User: The target is the CRISPR-associated endoribonuclease Cas2: MDYLIVYDISDHKKRLKVSRLLQKFGYRIQYSAFYLPETKGNIIDFLFKEISKLIDKNTDRVFFYPVHPPEVFKGYPLEPWKIFII

The starting binder is a nanobody: QVQLVETGGGLVQPGGSLRLSCTASGFLFDDDHMNWVRQAPGKGLEWLSGIIVDINFPYYVDSVKGRFTISRDNAKNTLYLQMNSLQPDDTAVYFCARQEGFLDDDDLEFEYWGQGTQVTVSS

The predicted pose of the binder on its target:
């Protein structure tokens, strides 16, 4: 299952830590958005648990969206989407 | 009592291989991030590799990727580092270290450290 993880984290230090964690599993597609291709459920559960240790429930938001691979792409190609360039 | 003990160090020729072991006692490997760190003579600590234990996910510093392999055996509570294509620059004391809390591999503030095992790569 592919996942899109998007976040809005107020504290810069916490935001950087989440970014470094997500880079181990996926690709940054926006400043605070990562695409995780073909990611197992136990990895998603782990990421949710780890990020939950760090976020402030009053100021921060994190969303995990199960997604399909993008069908249409424009712009600078990233590693997982090079094969989808039409 | 939490304890980490490294073994398997020694003298090896350039291009050779060694396998280091780290045996843990006094804790379970359930939710820990286990790491290998080295210190060359007169140098600071250098993080080499880690494994996220609960998802069995290994990761490496670029300089050792492809030469070193981290692995573990849960039944034996043991962490391994297989080191291939060793060079004189790999001469160091090698430590295993355990991290609790949030995963942050840029911070060498691990909670538990072994005593280290010496690896010497020389002709």
């Amino acid at each position: 299952m592919d996942y899109l993880i998007v976040y809005d984290i107020s504290d810069h230090k916490k935001r950087l830590k989440v970014s470094r964690l997500l880079q181990k599993f996926g690709y940054r597609i926006q400043y605070s958005a990562f695409y995780l291709p073909e990611t197992k459920g136990n990895i998603i559960d782990f990421l949710f648990k780890e990020i939950s240790k760090l976020i402030d429930k009053n100021t921060d938001r994190v969303f995990f969206y199960p997604v399909h691979p993008p069908e249409v792409f424009k712009g600078y190609p990233l590693e997982p989407w090079k094969i989808f360039i039409i | 009592q939490v304890q980490l003990v490294e073994t398997g160090g020694g003298l090896v020729q350039p291009g050779g291989s060694l396998r280091l072991s780290c045996t843990a006692s006094g804790f379970l490997f359930d939710d820990d991030h286990m790491n290998w760190v080295r210190q060359a003579p007169g140098k600071g600590l250098e993080w080499l590799s880690g494994i996220i234990v609960d998802i069995n996910f290994p990761y490496y510093v670029d300089s050792v990727k492809g030469r070193f392999t981290i692995s573990r055996d849960n039944a034996k509570n043991t962490l391994y580092l297989q080191m291939n294509s060793l060079q004189p620059d790999d001469t160091a004391v090698y430590f295993c270290a355990r991290q609790e809390g949030f995963l942050d591999d840029d911070d060498l503030e691990f909670e538990y450290w072994g005593q280290g095992t010496q690896v010497t790569v020389s002709s």

Where is the site?

Advisor: It lies on target helices, with hydrophobic L21, F25, I43, F46, I51 and L54 among polar K17, R20, K24, N42 and E50. All structures and binding outcomes here are computed, not measured. Numbering is sequential along each chain, without an antibody scheme. Each trial changes the best binder so far, the parent sequence.

User: The starting binder has no reliable pose, so its contacts are unknown. What is your verdict on I55→V in CDR2 with F102→V in CDR3?

Advisor: Neutral; predicted binding is flat. Trimming both hydrophobic side chains still gives no dependable pose, and the parent sequence stays.

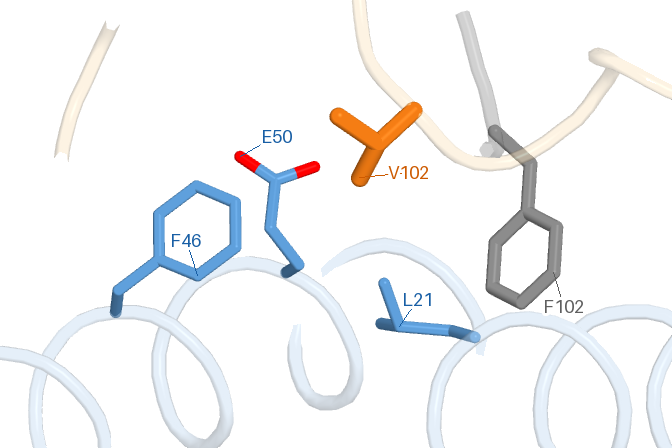
F102→V near target L21, F46 and E50, with the old binder overlaid on the new pose (old side chain gray, new orange, target blue). Dashes in these pictures mark polar contacts in a single prediction; the text counts only contacts that most of the models share.

User: Does the binder do better with F102→V plus H33→Y in CDR1?

Advisor: Yes, it is predicted to bind better, and both changes carry forward. Y33 rests on target F46 and hydrogen-bonds to E50, while V102 meets target K53 and L54. Since F102→V brought no gain alongside I55→V, tyrosine's ring and hydroxyl may matter, alone or together with the valine.

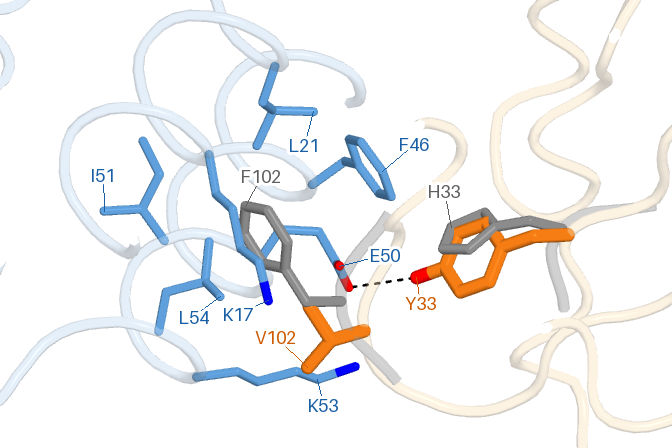
F102→V and H33→Y with target K17, L21, F46, E50, K53 and L54.

User: Binder D31 in CDR1 forms salt bridges with target K49 and K53, and F57 in CDR2 lies against target K24 and F25. Explain what D31→S with F57→L does.

Advisor: It impairs predicted binding and is dropped. The pose becomes uncertain. Serine lacks the charge for those bridges and leucine lacks the ring, so either loss could be responsible.

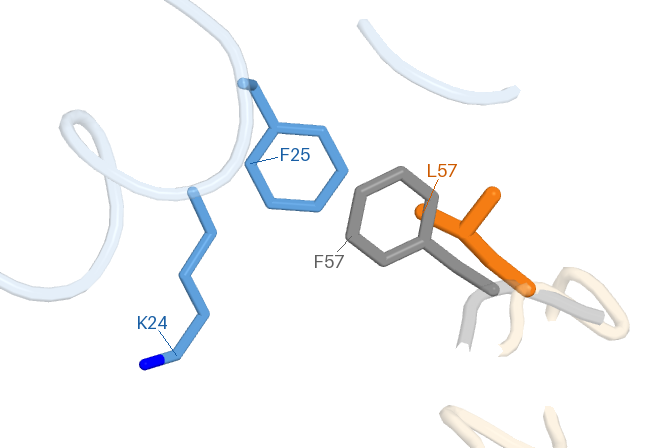
F57→L beside target K24 and F25.

User: At those same contacts, do D31→K and F57→K weaken or strengthen the grip?

Advisor: They greatly weaken the modelled grip, leaving no trustworthy pose, and neither is kept. Both put positive charge near target lysines, so repulsion is plausible.

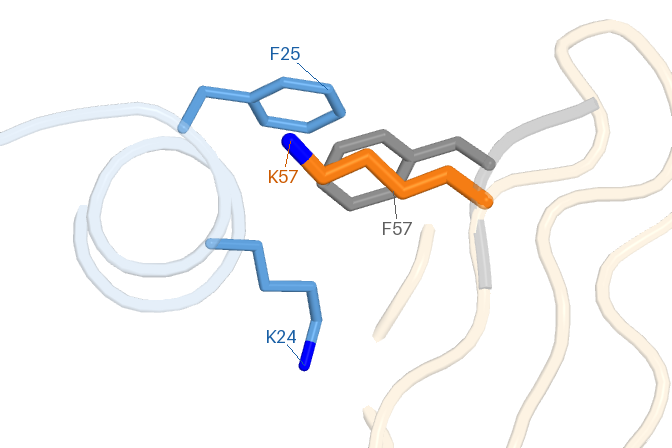
F57→K beside target K24 and F25.

User: Binder Y33 touches target F46 and E50, and Y59 in CDR2 touches target K24. True or false: Y33→V with Y59→G costs some binding.

Advisor: False; predicted binding is retained, though the parent sequence stays. The pose shifts, and both new residues only graze target W81. Binder W47 and I52 now meet W81, and binder D54 meets target F46. These gains may offset V102 leaving target K53 and L54, and binder L103 losing its backbone hydrogen bond to E50.

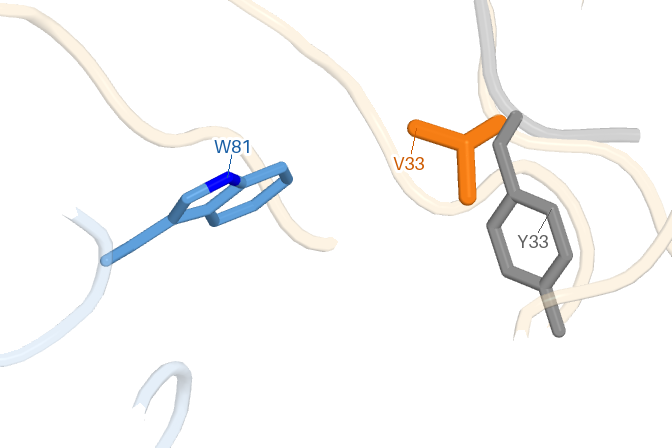
Y33→V near target W81, with the old binder overlaid on the new pose.

User: Binder D32 in CDR1 has no steady contact, I55 touches target F25 and F46, F57 touches K24 and F25, and G101 in CDR3 brushes E50 and K53. What is your verdict on D32→S, I55→V, F57→H and G101→S?

Advisor: Favourable; predicted binding goes up, and all four carry forward. H57 hydrogen-bonds to the target's K24 backbone and rests on F25, V55 meets target F25, I43 and F46, and neither serine holds a contact. The pose moves: Y33 leaves F46 and E50, V102 leaves K53, binder I52 gains K24, and binder D54 meets F46, close to the like charge of E50. Histidine's hydrogen bond, impossible for phenylalanine, may help, but no change is isolated.

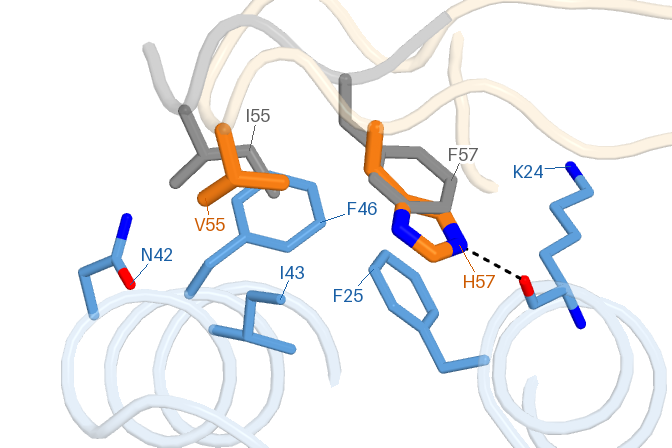
I55→V and F57→H with target K24, F25, N42, I43 and F46.

User: In CDR2, I52 sits against target K24, F25 and F46, and Y59 against K24. Is binding better with I52→L and Y59→W?

Advisor: No, it is predicted to be far worse, with no reliable pose, so both are discarded. Different branching at 52 or a larger ring at 59 may spoil a close fit.

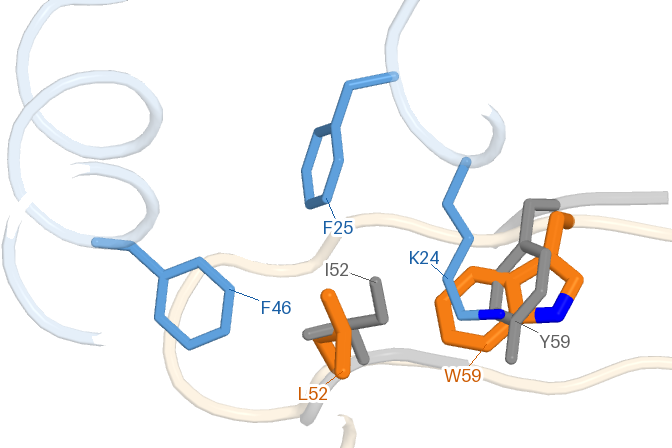
I52→L and Y59→W with target K24, F25 and F46.

User: Binder Y59 touches target K24, and D106 in CDR3 makes a backbone hydrogen bond to target R20. Explain what Y59→F with D106→E does.

Advisor: It severely impairs computed binding, and neither is kept. F59 contacts K24 and F25, but E106 only skims R20. H57 gains target I43, while I52 leaves K24 and D54 moves away from F46 and E50. The lost hydrogen bond may contribute, though the contacts hardly explain so large a drop.

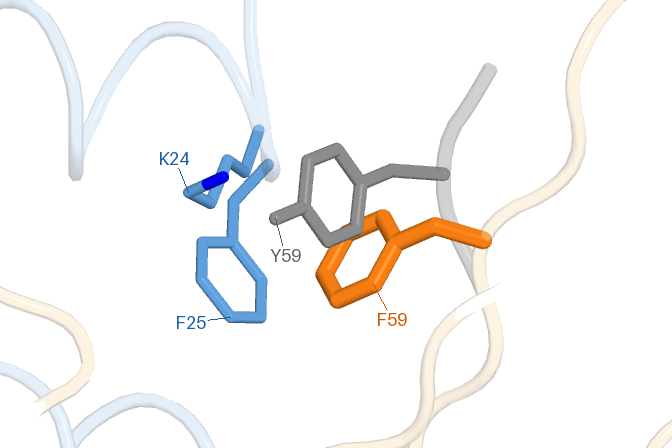
Y59→F beside target K24 and F25.

User: Binder V55 touches target F25, I43 and F46. V102 touches target L21, F46 and E50, with a backbone hydrogen bond to K24. Do V55→F and V102→T weaken or strengthen the grip?

Advisor: They weaken the predicted grip and are dropped. F55 loses F25, and T102 keeps F46 and hydrogen-bonds to E50 but loses L21 and K24. I52 and D54 shed the same contacts as in the previous trial. Extra bulk at 55 or a hydroxyl at 102 may suit this hydrophobic patch poorly.

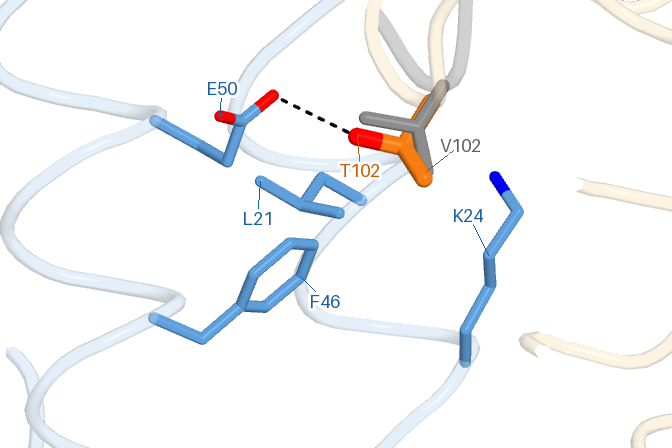
V102→T with target L21, K24, F46 and E50.

User: Binder V55 touches target F25, I43 and F46, while H57 holds the target's K24 backbone and F25. True or false: reverting with V55→I and H57→F costs binding.

Advisor: True, much of the predicted binding is lost, so the parent sequence stays. I55 keeps valine's partners, whereas F57 lies on K24 and F25 without the hydrogen bond. I52 leaves K24, and backbone hydrogen bonds from binder V102 to K24 and binder D104 to R20 vanish. This suggests histidine helps position the binder.

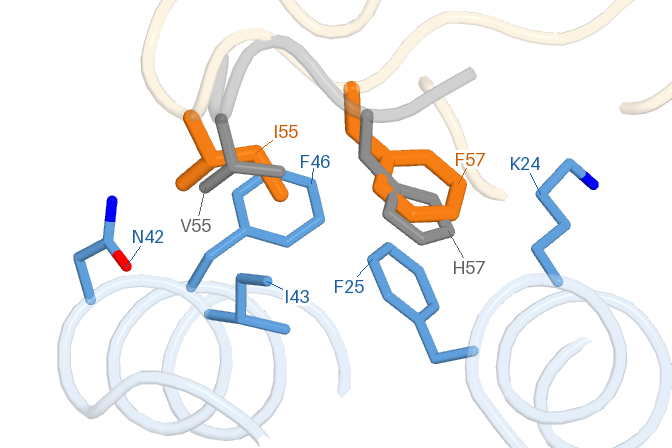
V55→I and H57→F with target K24, F25, N42, I43 and F46.

User: V55 has those same contacts, and L103 in CDR3 touches target L21, E50 and L54. What is your verdict on V55→I with L103→F?

Advisor: Favourable; modelled binding rises, and both join the parent sequence. I55 touches F25 and F46, while F103 keeps leucine's partners and adds target K17. Binder D105 and D106 gain salt bridges to target K24 and R20 respectively, although I52 leaves K24 and D54 leaves F46 and E50. The ring probably covers this surface more fully. With I55 tolerated here, H57→F looks the likelier cause of the previous loss.

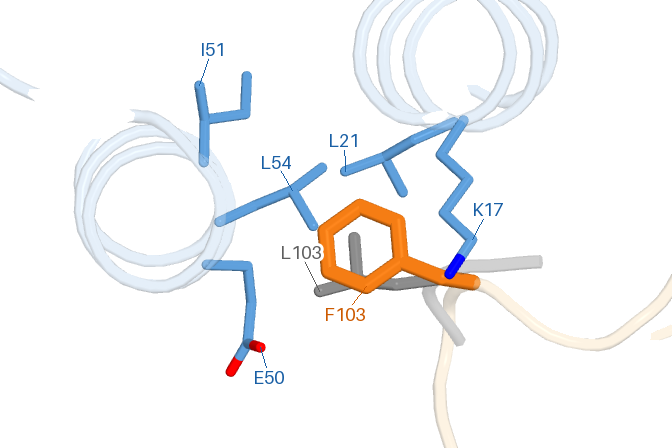
L103→F with target K17, L21, E50, I51 and L54.

User: Binder H57 holds target K24 and F25, F103 spans K17, L21, E50 and L54, and D106 pairs with R20. P58 in CDR2 has no steady partner. Is binding better with H57→L, P58→W, F103→D and D106→Y?

Advisor: No, the prediction is far worse, with no dependable pose, and none is kept. Removing a hydrogen-bonding side chain, an aromatic anchor and a salt bridge together offers several possible causes.

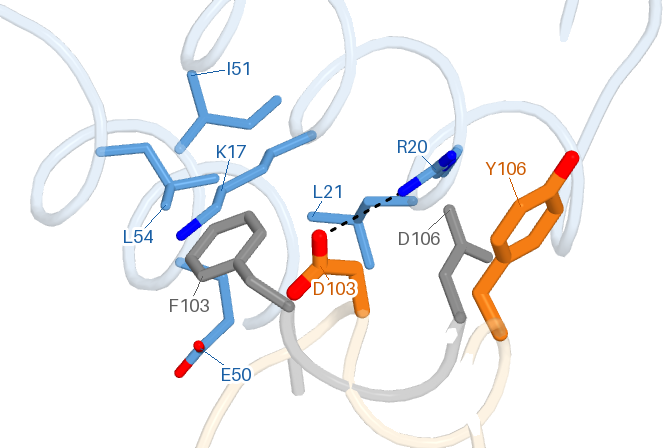
F103→D and D106→Y with target K17, R20, L21, E50, I51 and L54.

User: Binder I52 touches target F25 and F46, and F103 touches K17, L21, E50 and L54. Explain what I52→Y with F103→I does.

Advisor: It sharply impairs predicted binding, and both are dropped. Y52 keeps both partners and adds packing and a hydrogen bond with target K24, while I103 loses E50. Crowding at 52 or reduced coverage at 103 may outweigh the added bond.

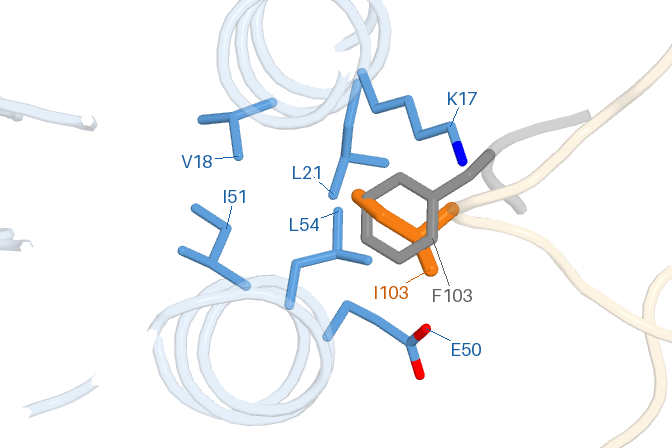
F103→I with target K17, V18, L21, E50, I51 and L54.

User: With H57 on target K24 and F25, and F103 on the patch around target L21, do H57→Q and F103→R weaken or strengthen the grip?

Advisor: They greatly weaken the computed grip and are discarded. No reliable pose remains. Arginine may fit poorly among leucines and beside target K17, and glutamine offers no ring to F25.

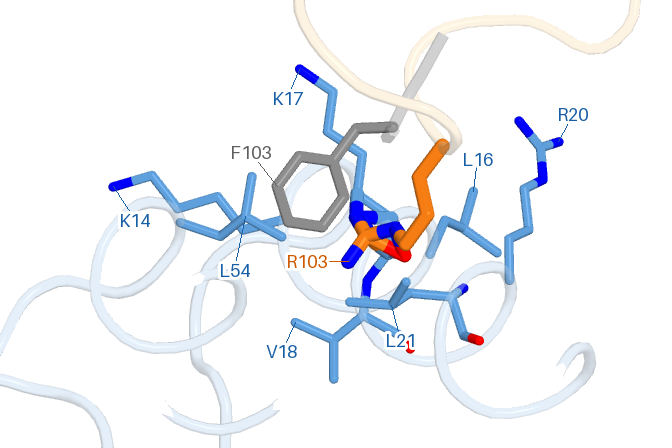
F103→R with target K14, K17, R20, L21 and L54.

User: H57 has those same partners, and V102 touches target L21, F46 and E50. True or false: H57→M with V102→H costs binding.

Advisor: True, predicted binding falls steeply, the pose is uncertain, and the parent sequence stays. Methionine cannot reproduce histidine's hydrogen bond, and histidine may be too large or polar at 102.

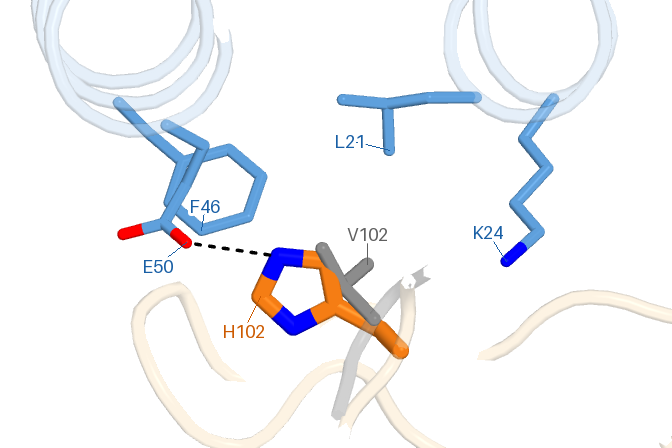
V102→H with target L21, K24, F46 and E50.

User: Neither D31 in CDR1 nor E111 in CDR3 steadily touches the target in the current pose. What is your verdict on D31→N with E111→D?

Advisor: Neutral; expected binding is about level, and neither is adopted. The replacements also lack steady contacts, which probably explains the indifference.

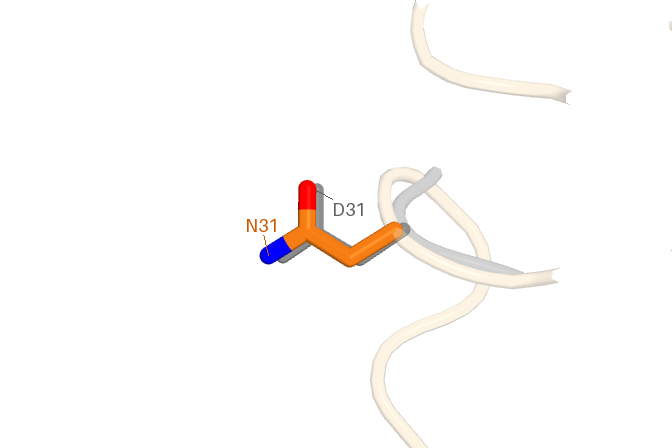
D31→N, with no target residue near enough to draw.

User: Binder I52 and H57 share target F25, while V102 and F103 share target L21 and E50. Is binding better with I52→V, H57→F, V102→I and F103→E?

Advisor: No, it is modelled as far worse, without a trustworthy pose, and none carries forward. Glutamate may be repelled by target E50, and F57 cannot make histidine's hydrogen bond, but the four effects cannot be separated.

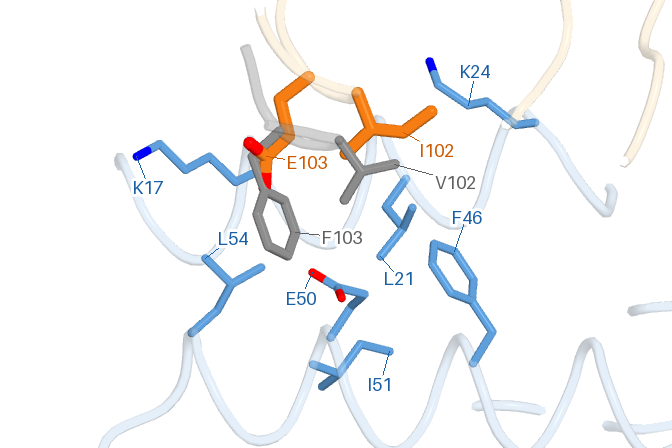
F103→E and V102→I with target K17, L21, K24, F46, E50 and L54.

User: D54 in CDR2 and E109 in CDR3 have no steady target contacts. Explain what D54→S with E109→D does.

Advisor: It enhances predicted binding, and both are kept. S54 just brushes target F46 and D109 holds no contact, so the contacts explain little. D54 lay near target E50 in earlier poses, so removing its charge might ease repulsion.

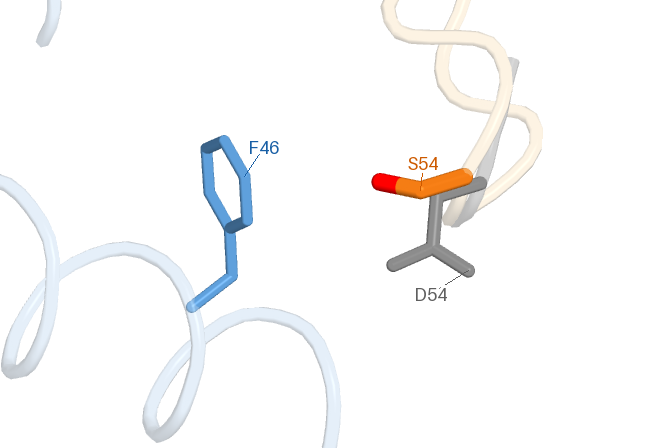
D54→S beside target F46.

User: Which design is best overall?

Advisor: The one carrying D32→S, H33→Y, D54→S, F57→H, G101→S, F102→V, L103→F and E109→D. It has a confidently modelled interface and is predicted to bind far better than the start.

Its sequence is: QVQLVETGGGLVQPGGSLRLSCTASGFLFDDSYMNWVRQAPGKGLEWLSGIIVSINHPYYVDSVKGRFTISRDNAKNTLYLQMNSLQPDDTAVYFCARQESVFDDDDLDFEYWGQGTQVTVSS

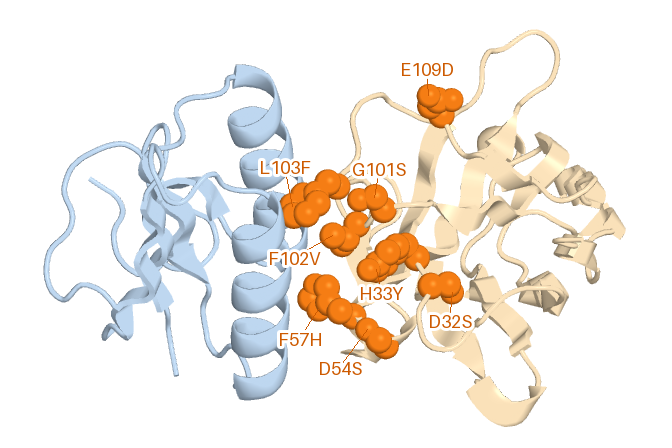
The whole final complex, target pale blue and binder pale orange, with side chains that differ from the start as orange spheres.

User: What does this target want from a binder?

Advisor: The predictions favour closely fitted hydrophobic side chains bordered by polar contacts. In CDR2, isoleucines at 52 and 55 cover target F25 and F46, with valine also workable at 55. Histidine at 57 combines a ring against F25 with a hydrogen bond to the target's K24 backbone, and Y59 rests on K24.

In CDR3, they favour a compact valine at 102 against target L21, F46 and E50, and phenylalanine at 103 across K17, L21, E50 and L54. Binder D104 forms a salt bridge with target K24, and D105 makes a backbone hydrogen bond to target R20.

They disfavour charge at 103, polar side chains at 102, replacing I52 or H57, and lysines facing the target's lysines. Even conservative swaps, such as Y59→F with D106→E, can be costly. Because the changes always came in groups, each single-position preference remains an inference.